Engineer: The surface our antibody Fv covers is a patch of loops and strands on an FHA domain-containing protein from Agromyces.

The target, possibly one domain of that protein: MVFGSGLVGRNPVAQPGEHFDHLVQIADRTLSVSKTHLEFGEHDGILWVADRFSGNGTIVRRPDDGALRCEPGRRYLVPRGSRVELASQFFEVG

The starting design: VH: EVQLVESGGGLVQPGGSLRLSCAASGFTFSDYYIHWVRQSPGKGLEWVARIYPKVGSTRYADSVKGRFTISADTSKNTAYLQMNSLRAEDTAIYYCSRQLLPGNSAFDYWGQGTLVTVSS VL: DIQMTQSPILLSASVGDRVTITCRASQDILYFLAWYQQRTNGSPRLLIYSASNLQSGVPSRFSGSRSGTDFTLTISSLQPEDIADYYCQQLFNVPFTFGAGTKVEIK

The predicted pose of the binder on its target:
Amino acid sequence: MVFGSGLVGRNPVAQPGEHFDHLVQIADRTLSVSKTHLEFGEHDGILWVADRFSGNGTIVRRPDDGALRCEPGRRYLVPRGSRVELASQFFEVG
Amino acid sequence: EVQLVESGGGLVQPGGSLRLSCAASGFTFSDYYIHWVRQSPGKGLEWVARIYPKVGSTRYADSVKGRFTISADTSKNTAYLQMNSLRAEDTAIYYCSRQLLPGNSAFDYWGQGTLVTVSS
Amino acid sequence: DIQMTQSPILLSASVGDRVTITCRASQDILYFLAWYQQRTNGSPRLLIYSASNLQSGVPSRFSGSRSGTDFTLTISSLQPEDIADYYCQQLFNVPFTFGAGTKVEIK
Repeated sequence: MVFGSGLVGRNPVAQPGEHFDHLVQIADRTLSVSKTHLEFGEHDGILWVADRFSGNGTIVRRPDDGALRCEPGRRYLVPRGSRVELASQFFEVG
Repeated sequence: EVQLVESGGGLVQPGGSLRLSCAASGFTFSDYYIHWVRQSPGKGLEWVARIYPKVGSTRYADSVKGRFTISADTSKNTAYLQMNSLRAEDTAIYYCSRQLLPGNSAFDYWGQGTLVTVSS
Repeated sequence: DIQMTQSPILLSASVGDRVTITCRASQDILYFLAWYQQRTNGSPRLLIYSASNLQSGVPSRFSGSRSGTDFTLTISSLQPEDIADYYCQQLFNVPFTFGAGTKVEIK
């Protein structure tokens, strides 16, 4: 479980002037996950994600059956029980 | 020192075209969103367009879609707003501003603005 | 589109008064709300980002707060140089909409 804001990717790096609490590395030997793939944050117990213009995109699968390909740079609320997919990799929101 | 300087405003007839420039300095231009925001007495501040120069991604307000094009030349650290099919309601002071990527929620630097007047 | 309803339109107060300006978002925008100051003939200046964070170089008499979709800018002790227009802006998603503004003047 993570709190605050962060980046997820194969080797995530904040840009100059950015401040993130977490840099979350995902192992991906297929190289389908971008180095800096998505951004996330938590507020009031709600997770949001935003695709960082990744090569293969980000998909959010909500527990009530909605799969949504994220528009790059747009924030999406991610309820508990959702799956966030980064190309061939994923994490689940608990 | 971060600076944004707009230019290219002026008087133009309805249906005409105008190209605004936003010259940036003092920061790594491609790392920031660049926005155009306009201000008029009747409508206040209105967001117009955004570009992420690193990848060329753009977004537009519905009121300008199909008429305005935002672009960037990273070699010149300059963003542009090409305005076509201008209407009287496009009359405004046009500002450019910068925003860090989604992790920071503000337009932290603004230029001085350039006036666009659309009138017969 | 997310509408930002800002009030009051005009605020007259005395030097030293505590003044508050509010914005209400038409939907949940979390903390993605900024406050700007614009003096006569000037460009907007960032005061508060992420609802409550004071921008570097802004006097500590300015503060921001959030309760649900209601956001407040507070000036704890109004100074003559605070005569300006003030705007909120949501930055949750495009289009990044602004409040209509609040003119602050000294009576």

Analyst: All structures and outcomes here are computed, so each verdict reflects a predicted interface and no laboratory measurement. Numbering is sequential along each chain. Antibody residues carry VH or VL, and the rest are the target's.

Engineer: What about VH Y32F, in CDR-H1, where the tyrosine only grazes P16?

Analyst: Affinity is expected to stay about level with the starting design, which remains the incumbent. Phenylalanine grazes P16 too, so the hydroxyl seems to contribute little.

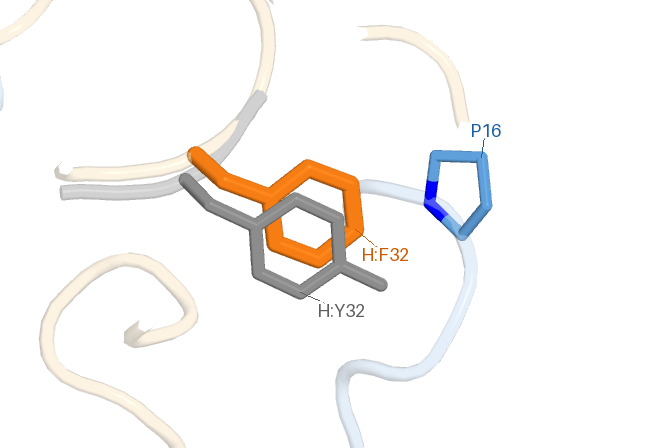
VH Y32F beside target P16, with the old side chain gray, the new one orange and target residues blue. Throughout, dashed lines are the polar contacts of just the one model drawn; the text follows the consensus of the predictions, so the two can differ.

Engineer: And VL F32L? That CDR-L1 ring rests against W48 and R75.

Analyst: This is expected to reduce affinity. No reliable pose emerges, but leucine plausibly cannot match a flat aromatic face against tryptophan and arginine.

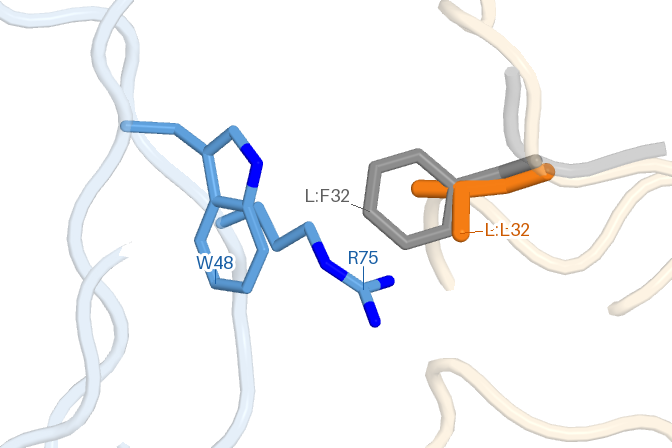
VL F32L with target W48 and R75.

Engineer: In CDR-L3, VL N93 packs against R74 and hydrogen-bonds to the R75 backbone. What does VL N93G do?

Analyst: It is expected to reduce affinity sharply. The binding arrangement becomes uncertain, so I can only infer that the asparagine's packing and polar group help anchor this target loop.

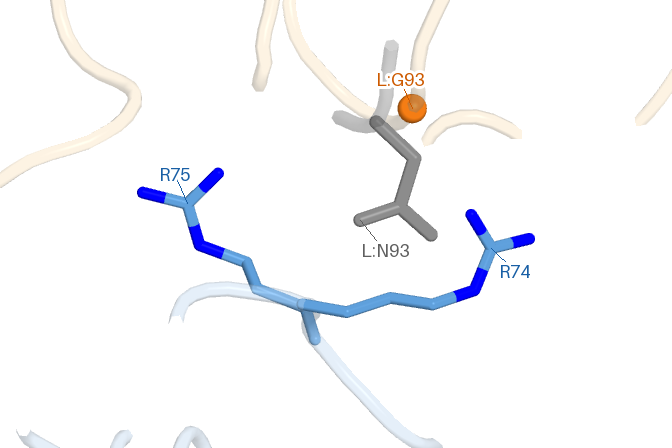
VL N93G laid onto the incumbent's pose, with target R74 and R75.

Engineer: How does VH S57D fare? The serine, in CDR-H2, lies against F53.

Analyst: The mutation is expected to enhance affinity, making this design the incumbent. Aspartate lies against F53 as serine does, so the contacts leave the gain unexplained.

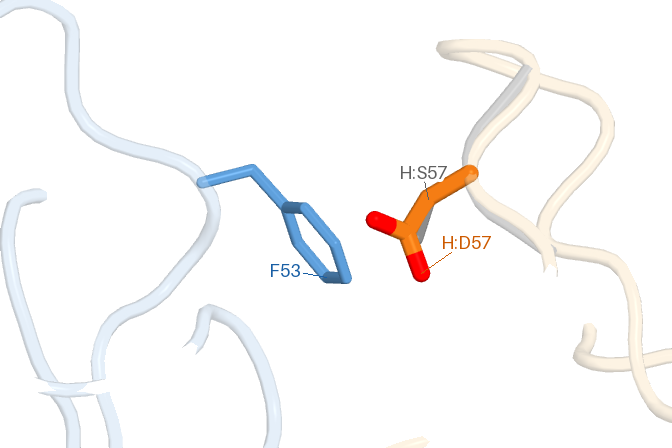
VH S57D beside target F53.

Engineer: Suppose we make VL L30Y, replacing the CDR-L1 leucine that touches W48.

Analyst: That is expected to reduce affinity. Tyrosine meets H43, I46 and L77 but leaves W48. Elsewhere, VH P102 loses its packing on E18 and F20, and VL N93 its packing on R75. The ring may be too bulky for leucine's place.

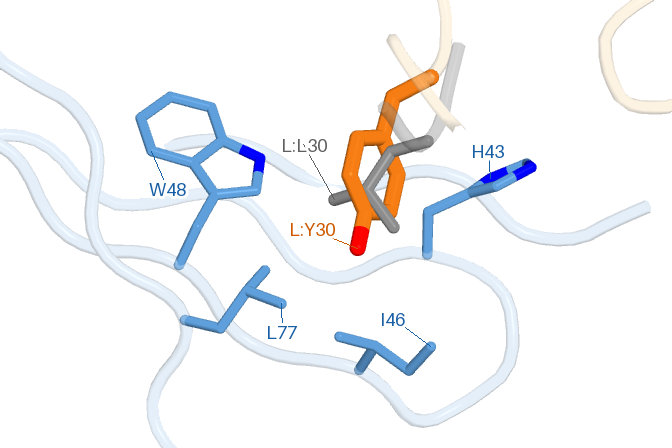
VL L30Y among target H43, I46, W48 and L77.

Engineer: In the incumbent, VH P102 of CDR-H3 sits against E18 and F20. What happens with VH P102S?

Analyst: It is expected to enhance affinity greatly, and becomes the incumbent, keeping VH S57D. Serine retains both contacts and adds a backbone hydrogen bond to E18, though VL N93 stops packing on R75. Proline has no backbone NH to donate, so freeing that group is a likely explanation.

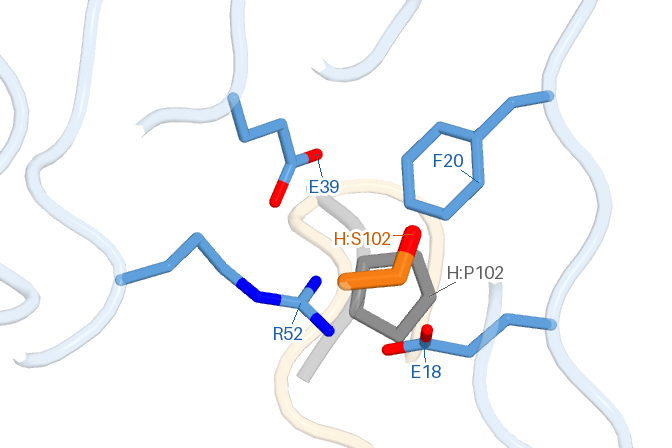
VH P102S with target E18, F20, E39 and R52.

Engineer: What of VH A106P, at a CDR-H3 position with no lasting target contact?

Analyst: Expected affinity hardly moves, so the incumbent stands. Proline also stays clear of the target. VH D31 gains a backbone hydrogen bond to Q15, VL L30 touches H43 and VL N93 packs on R75, apparently without net benefit.

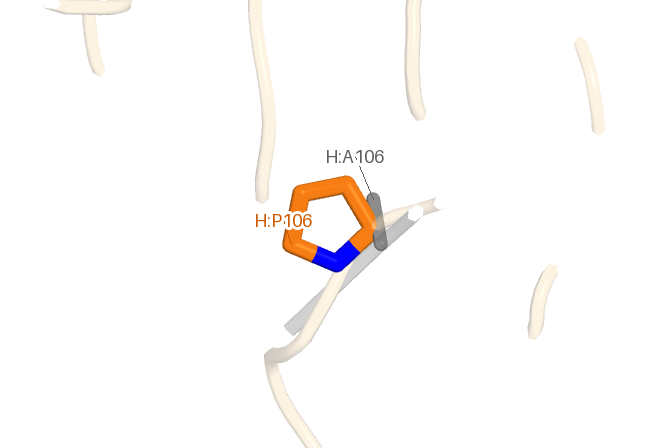
VH A106P, with no target residue near enough to draw.

Engineer: Does VL F32Y alter anything for the ring against W48 and R75?

Analyst: It is expected to leave affinity much the same, and is not kept. Tyrosine preserves both contacts and hydrogen-bonds to W48. The VH D31 bond to Q15 and VL N93 packing on R75 appear again, while VL F92 loses L77. Taken with leucine, this suggests the aromatic ring is what matters.

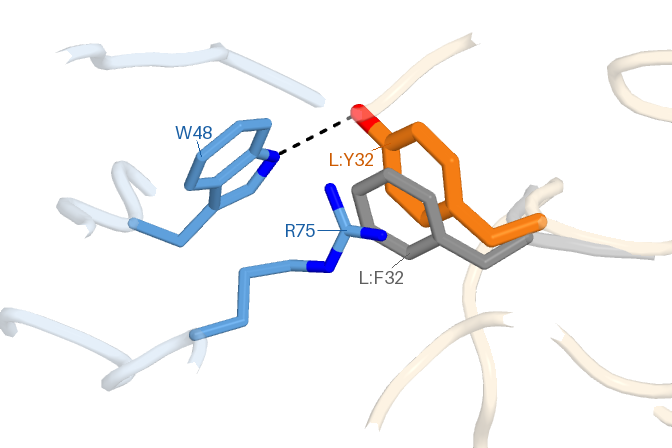
VL F32Y with target W48 and R75.

Engineer: Consider VH D31N, VH A106P and VL I29V together. Only the CDR-H1 aspartate has a steady contact, with Q15.

Analyst: No real change in affinity is expected, and the incumbent stays. Asparagine still touches Q15, the other two remain off the target, and VL L30 picks up H43. The trio seems to be simply tolerated.

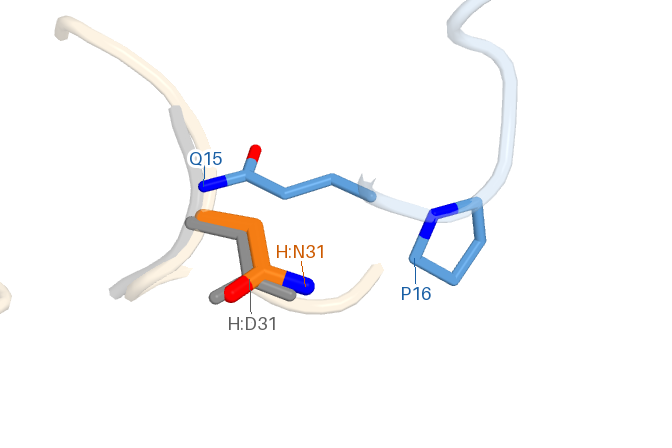
VH D31N near target Q15 and P16.

Engineer: And VH L101R, VH G103N and VL Y31L? In CDR-H3, the leucine touches R52 and F53 and the glycine backbone hydrogen-bonds to E39. The CDR-L1 tyrosine meets H43.

Analyst: Together they are expected to reduce affinity. VH N103 keeps the E39 bond and packs against E39 and W48, and VL L31 still meets H43. VH R101 hydrogen-bonds to Q15, but gives up leucine's packing and puts positive charge near R52. Repulsion is plausible, though no mutation is isolated.

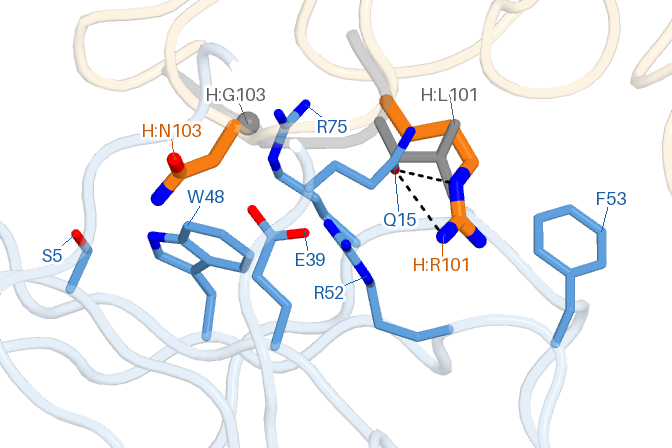
VH L101R and VH G103N among target S5, Q15, E39, W48, R52, F53 and R75.

Engineer: How about VH L101A, VL Y31Q and VL N93L? The originals touch R52 and F53, H43, and R74 and the R75 backbone, respectively.

Analyst: This design is expected to reduce affinity severely, and has no dependable pose. Alanine offers less packing, glutamine lacks the ring, and leucine's side chain cannot hydrogen-bond. The last fits the glycine result at VL 93, but any of them could contribute.

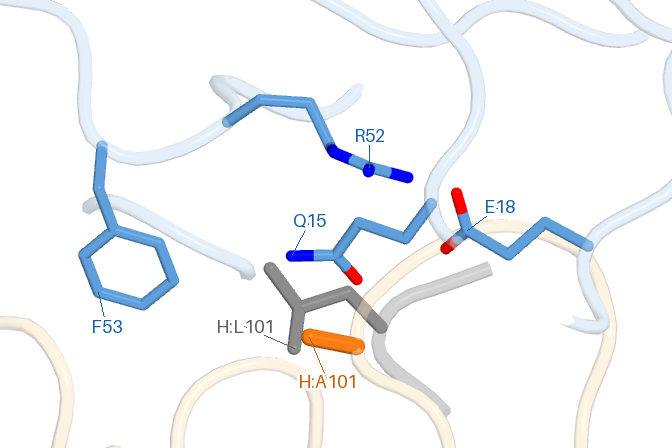
VH L101A laid onto the incumbent's pose, with target Q15, E18, R52 and F53.

Engineer: Take VH D31E, VH K54V and VL L30G. The aspartate touches Q15, the CDR-H2 lysine just brushes it, and the leucine now rests on W48 and L77.

Analyst: The combination is expected to reduce affinity. VH E31 makes a backbone hydrogen bond to Q15, while VH V54 and VL G30 hold no steady contact. Losing leucine's hydrophobic packing is my suspect, though the effects cannot be separated.

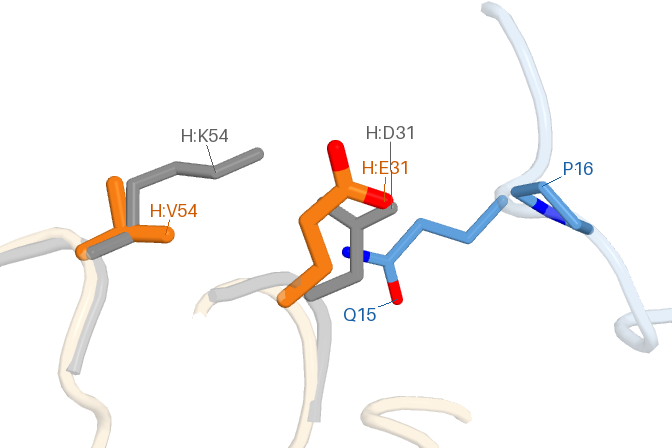
VH D31E and VH K54V near target Q15 and P16.

Engineer: What if that lysine at the edge of Q15 changes alone, as VH K54N?

Analyst: Affinity is expected to be essentially unchanged, and the mutation is left behind. Asparagine makes no stable contact, suggesting that the lysine's light touch counts for little.

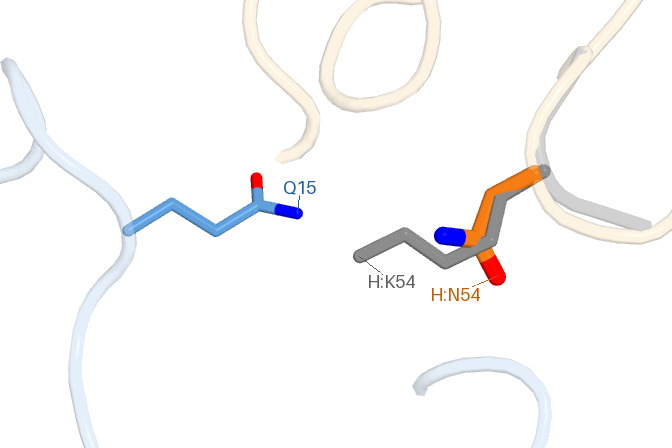
VH K54N near target Q15.

Engineer: VH L100, in CDR-H3, lies against G17 and E18. What does VH L100R bring?

Analyst: It is expected to reduce affinity. Arginine keeps G17 and hydrogen-bonds to the P16 backbone, and VH D31 gains its backbone bond to Q15. However, the E18 packing disappears with no salt bridge replacing it. The new bonds may not repay that loss and the cost of stripping water from a charge.

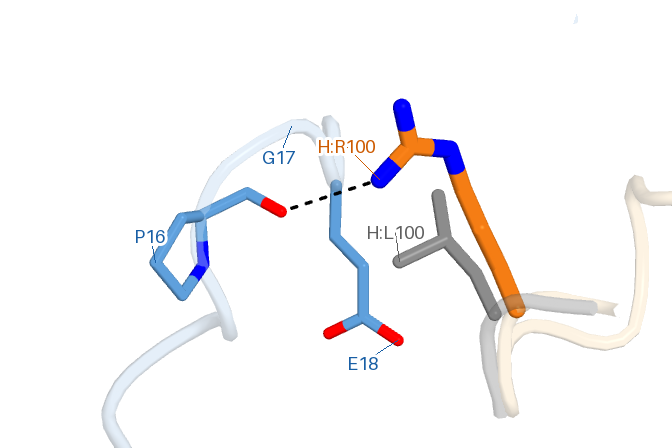
VH L100R with target P16, G17 and E18.

Engineer: And VH D31N with VL I29V and VL F96L? The aspartate touches Q15, while the VL residues, in CDR-L1 and CDR-L3, have no steady target contact.

Analyst: This set is expected to enhance affinity, and all three join the incumbent. VH N31 keeps Q15, and the VL pair stays off the target. VL L30 gains H43, while VH R59 loses its hydrogen bond to the P72 backbone. These contacts do not explain the gain. The first two mutations were neutral alongside VH A106P, which hints at an indirect role for VL F96L, but no design isolates it.

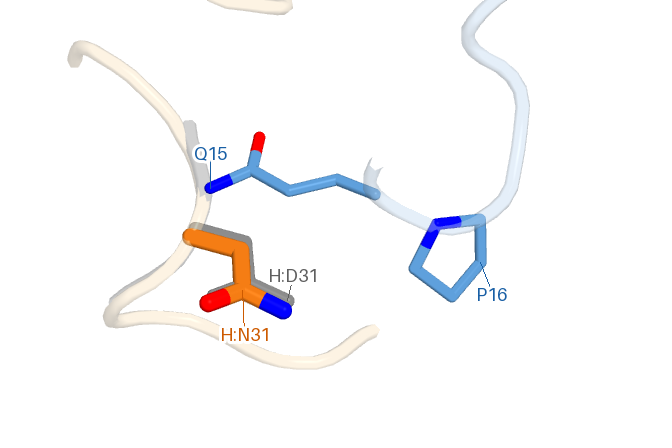
VH D31N beside target Q15 and P16.

Engineer: With VL L30 now against H43 and W48, what does VL L30W do?

Analyst: Tryptophan is expected to reduce affinity. It touches H43, I46 and L77 but misses W48, as tyrosine did. Reaching other residues apparently does not make up for leaving that one.

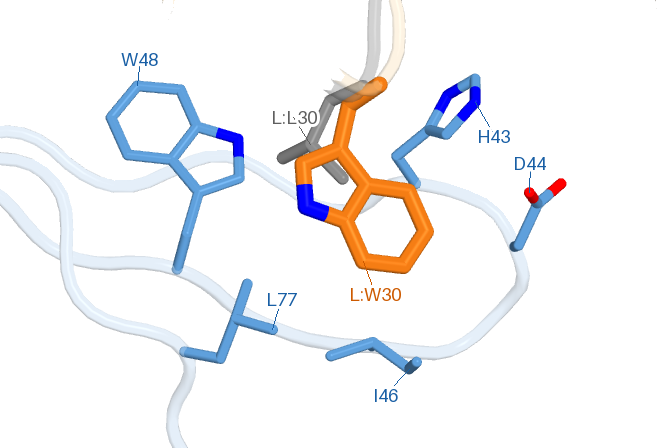
VL L30W among target H43, D44, I46, W48 and L77.

Engineer: And VL L30Y in this incumbent, replacing the same leucine against H43 and W48?

Analyst: Here too it is expected to reduce affinity, even though VH R59 regains its bond to P72. Tyrosine meets H43 and L77. Every replacement at VL 30 loses W48, which suggests leucine's size and shape suit that spot.

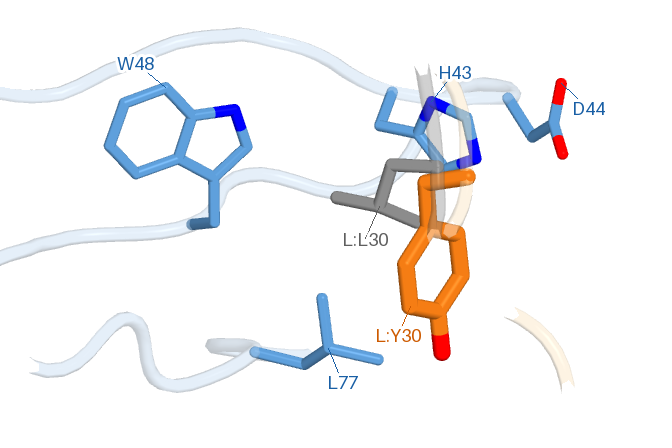
VL L30Y among target H43, D44, W48 and L77.

Engineer: What about VH S102G? The serine packs against E18 and F20, and its backbone hydrogen-bonds to E18.

Analyst: Expected affinity holds roughly steady, so serine stays. Glycine loses the packing but keeps the backbone bond, and VH R59 bonds to P72 again. That supports the idea that the backbone matters more here than the side chain.

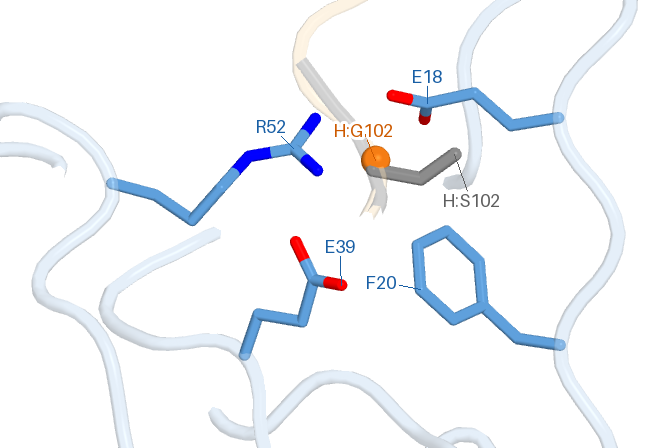
VH S102G with target E18, F20, E39 and R52.

Engineer: Which design comes out best overall?

Analyst: The one carrying VH D31N, VH S57D, VH P102S, VL I29V and VL F96L. Its modelled interface is confident, and the mutations together are expected to enhance affinity greatly over the start.

Its sequences: VH: EVQLVESGGGLVQPGGSLRLSCAASGFTFSNYYIHWVRQSPGKGLEWVARIYPKVGDTRYADSVKGRFTISADTSKNTAYLQMNSLRAEDTAIYYCSRQLLSGNSAFDYWGQGTLVTVSS VL: DIQMTQSPILLSASVGDRVTITCRASQDVLYFLAWYQQRTNGSPRLLIYSASNLQSGVPSRFSGSRSGTDFTLTISSLQPEDIADYYCQQLFNVPLTFGAGTKVEIK

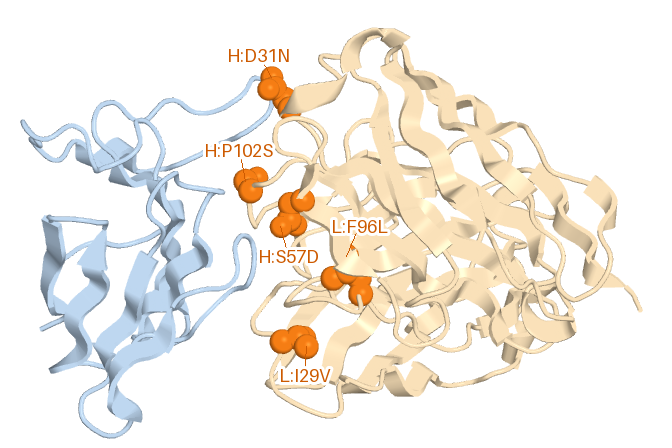
The whole final complex, with the target pale blue, the binder pale orange and side chains that differ from the start as orange spheres.

Engineer: So what does this target want from a binder?

Analyst: Around W48 and R75, the predictions favor an aromatic ring at VL 32, leucine at VL 30 and asparagine at VL 93. The backbones of VL L91 and VL F92 also hydrogen-bond to R75, and VL R66 bonds to H43.

In CDR-H3 they favor serine or glycine at VH 102, whose backbone can bond to E18, and leucine at VH 100. With less certainty, they favor leucine at VH 101, against R52 and F53. Aspartate is preferred over serine at VH 57, which joins VH Y33, VH Y52 and VH V55 around F53. The modelled interface also retains the VH G103 backbone bond to E39 and the VH R59 salt bridge with E71.

The predictions argue against large rings at VL 30, leucine at VL 32, glycine at VL 93, proline at VH 102, and arginine at VH 100 or, more tentatively, VH 101. They give no reason to trade established packing for an extra hydrogen bond.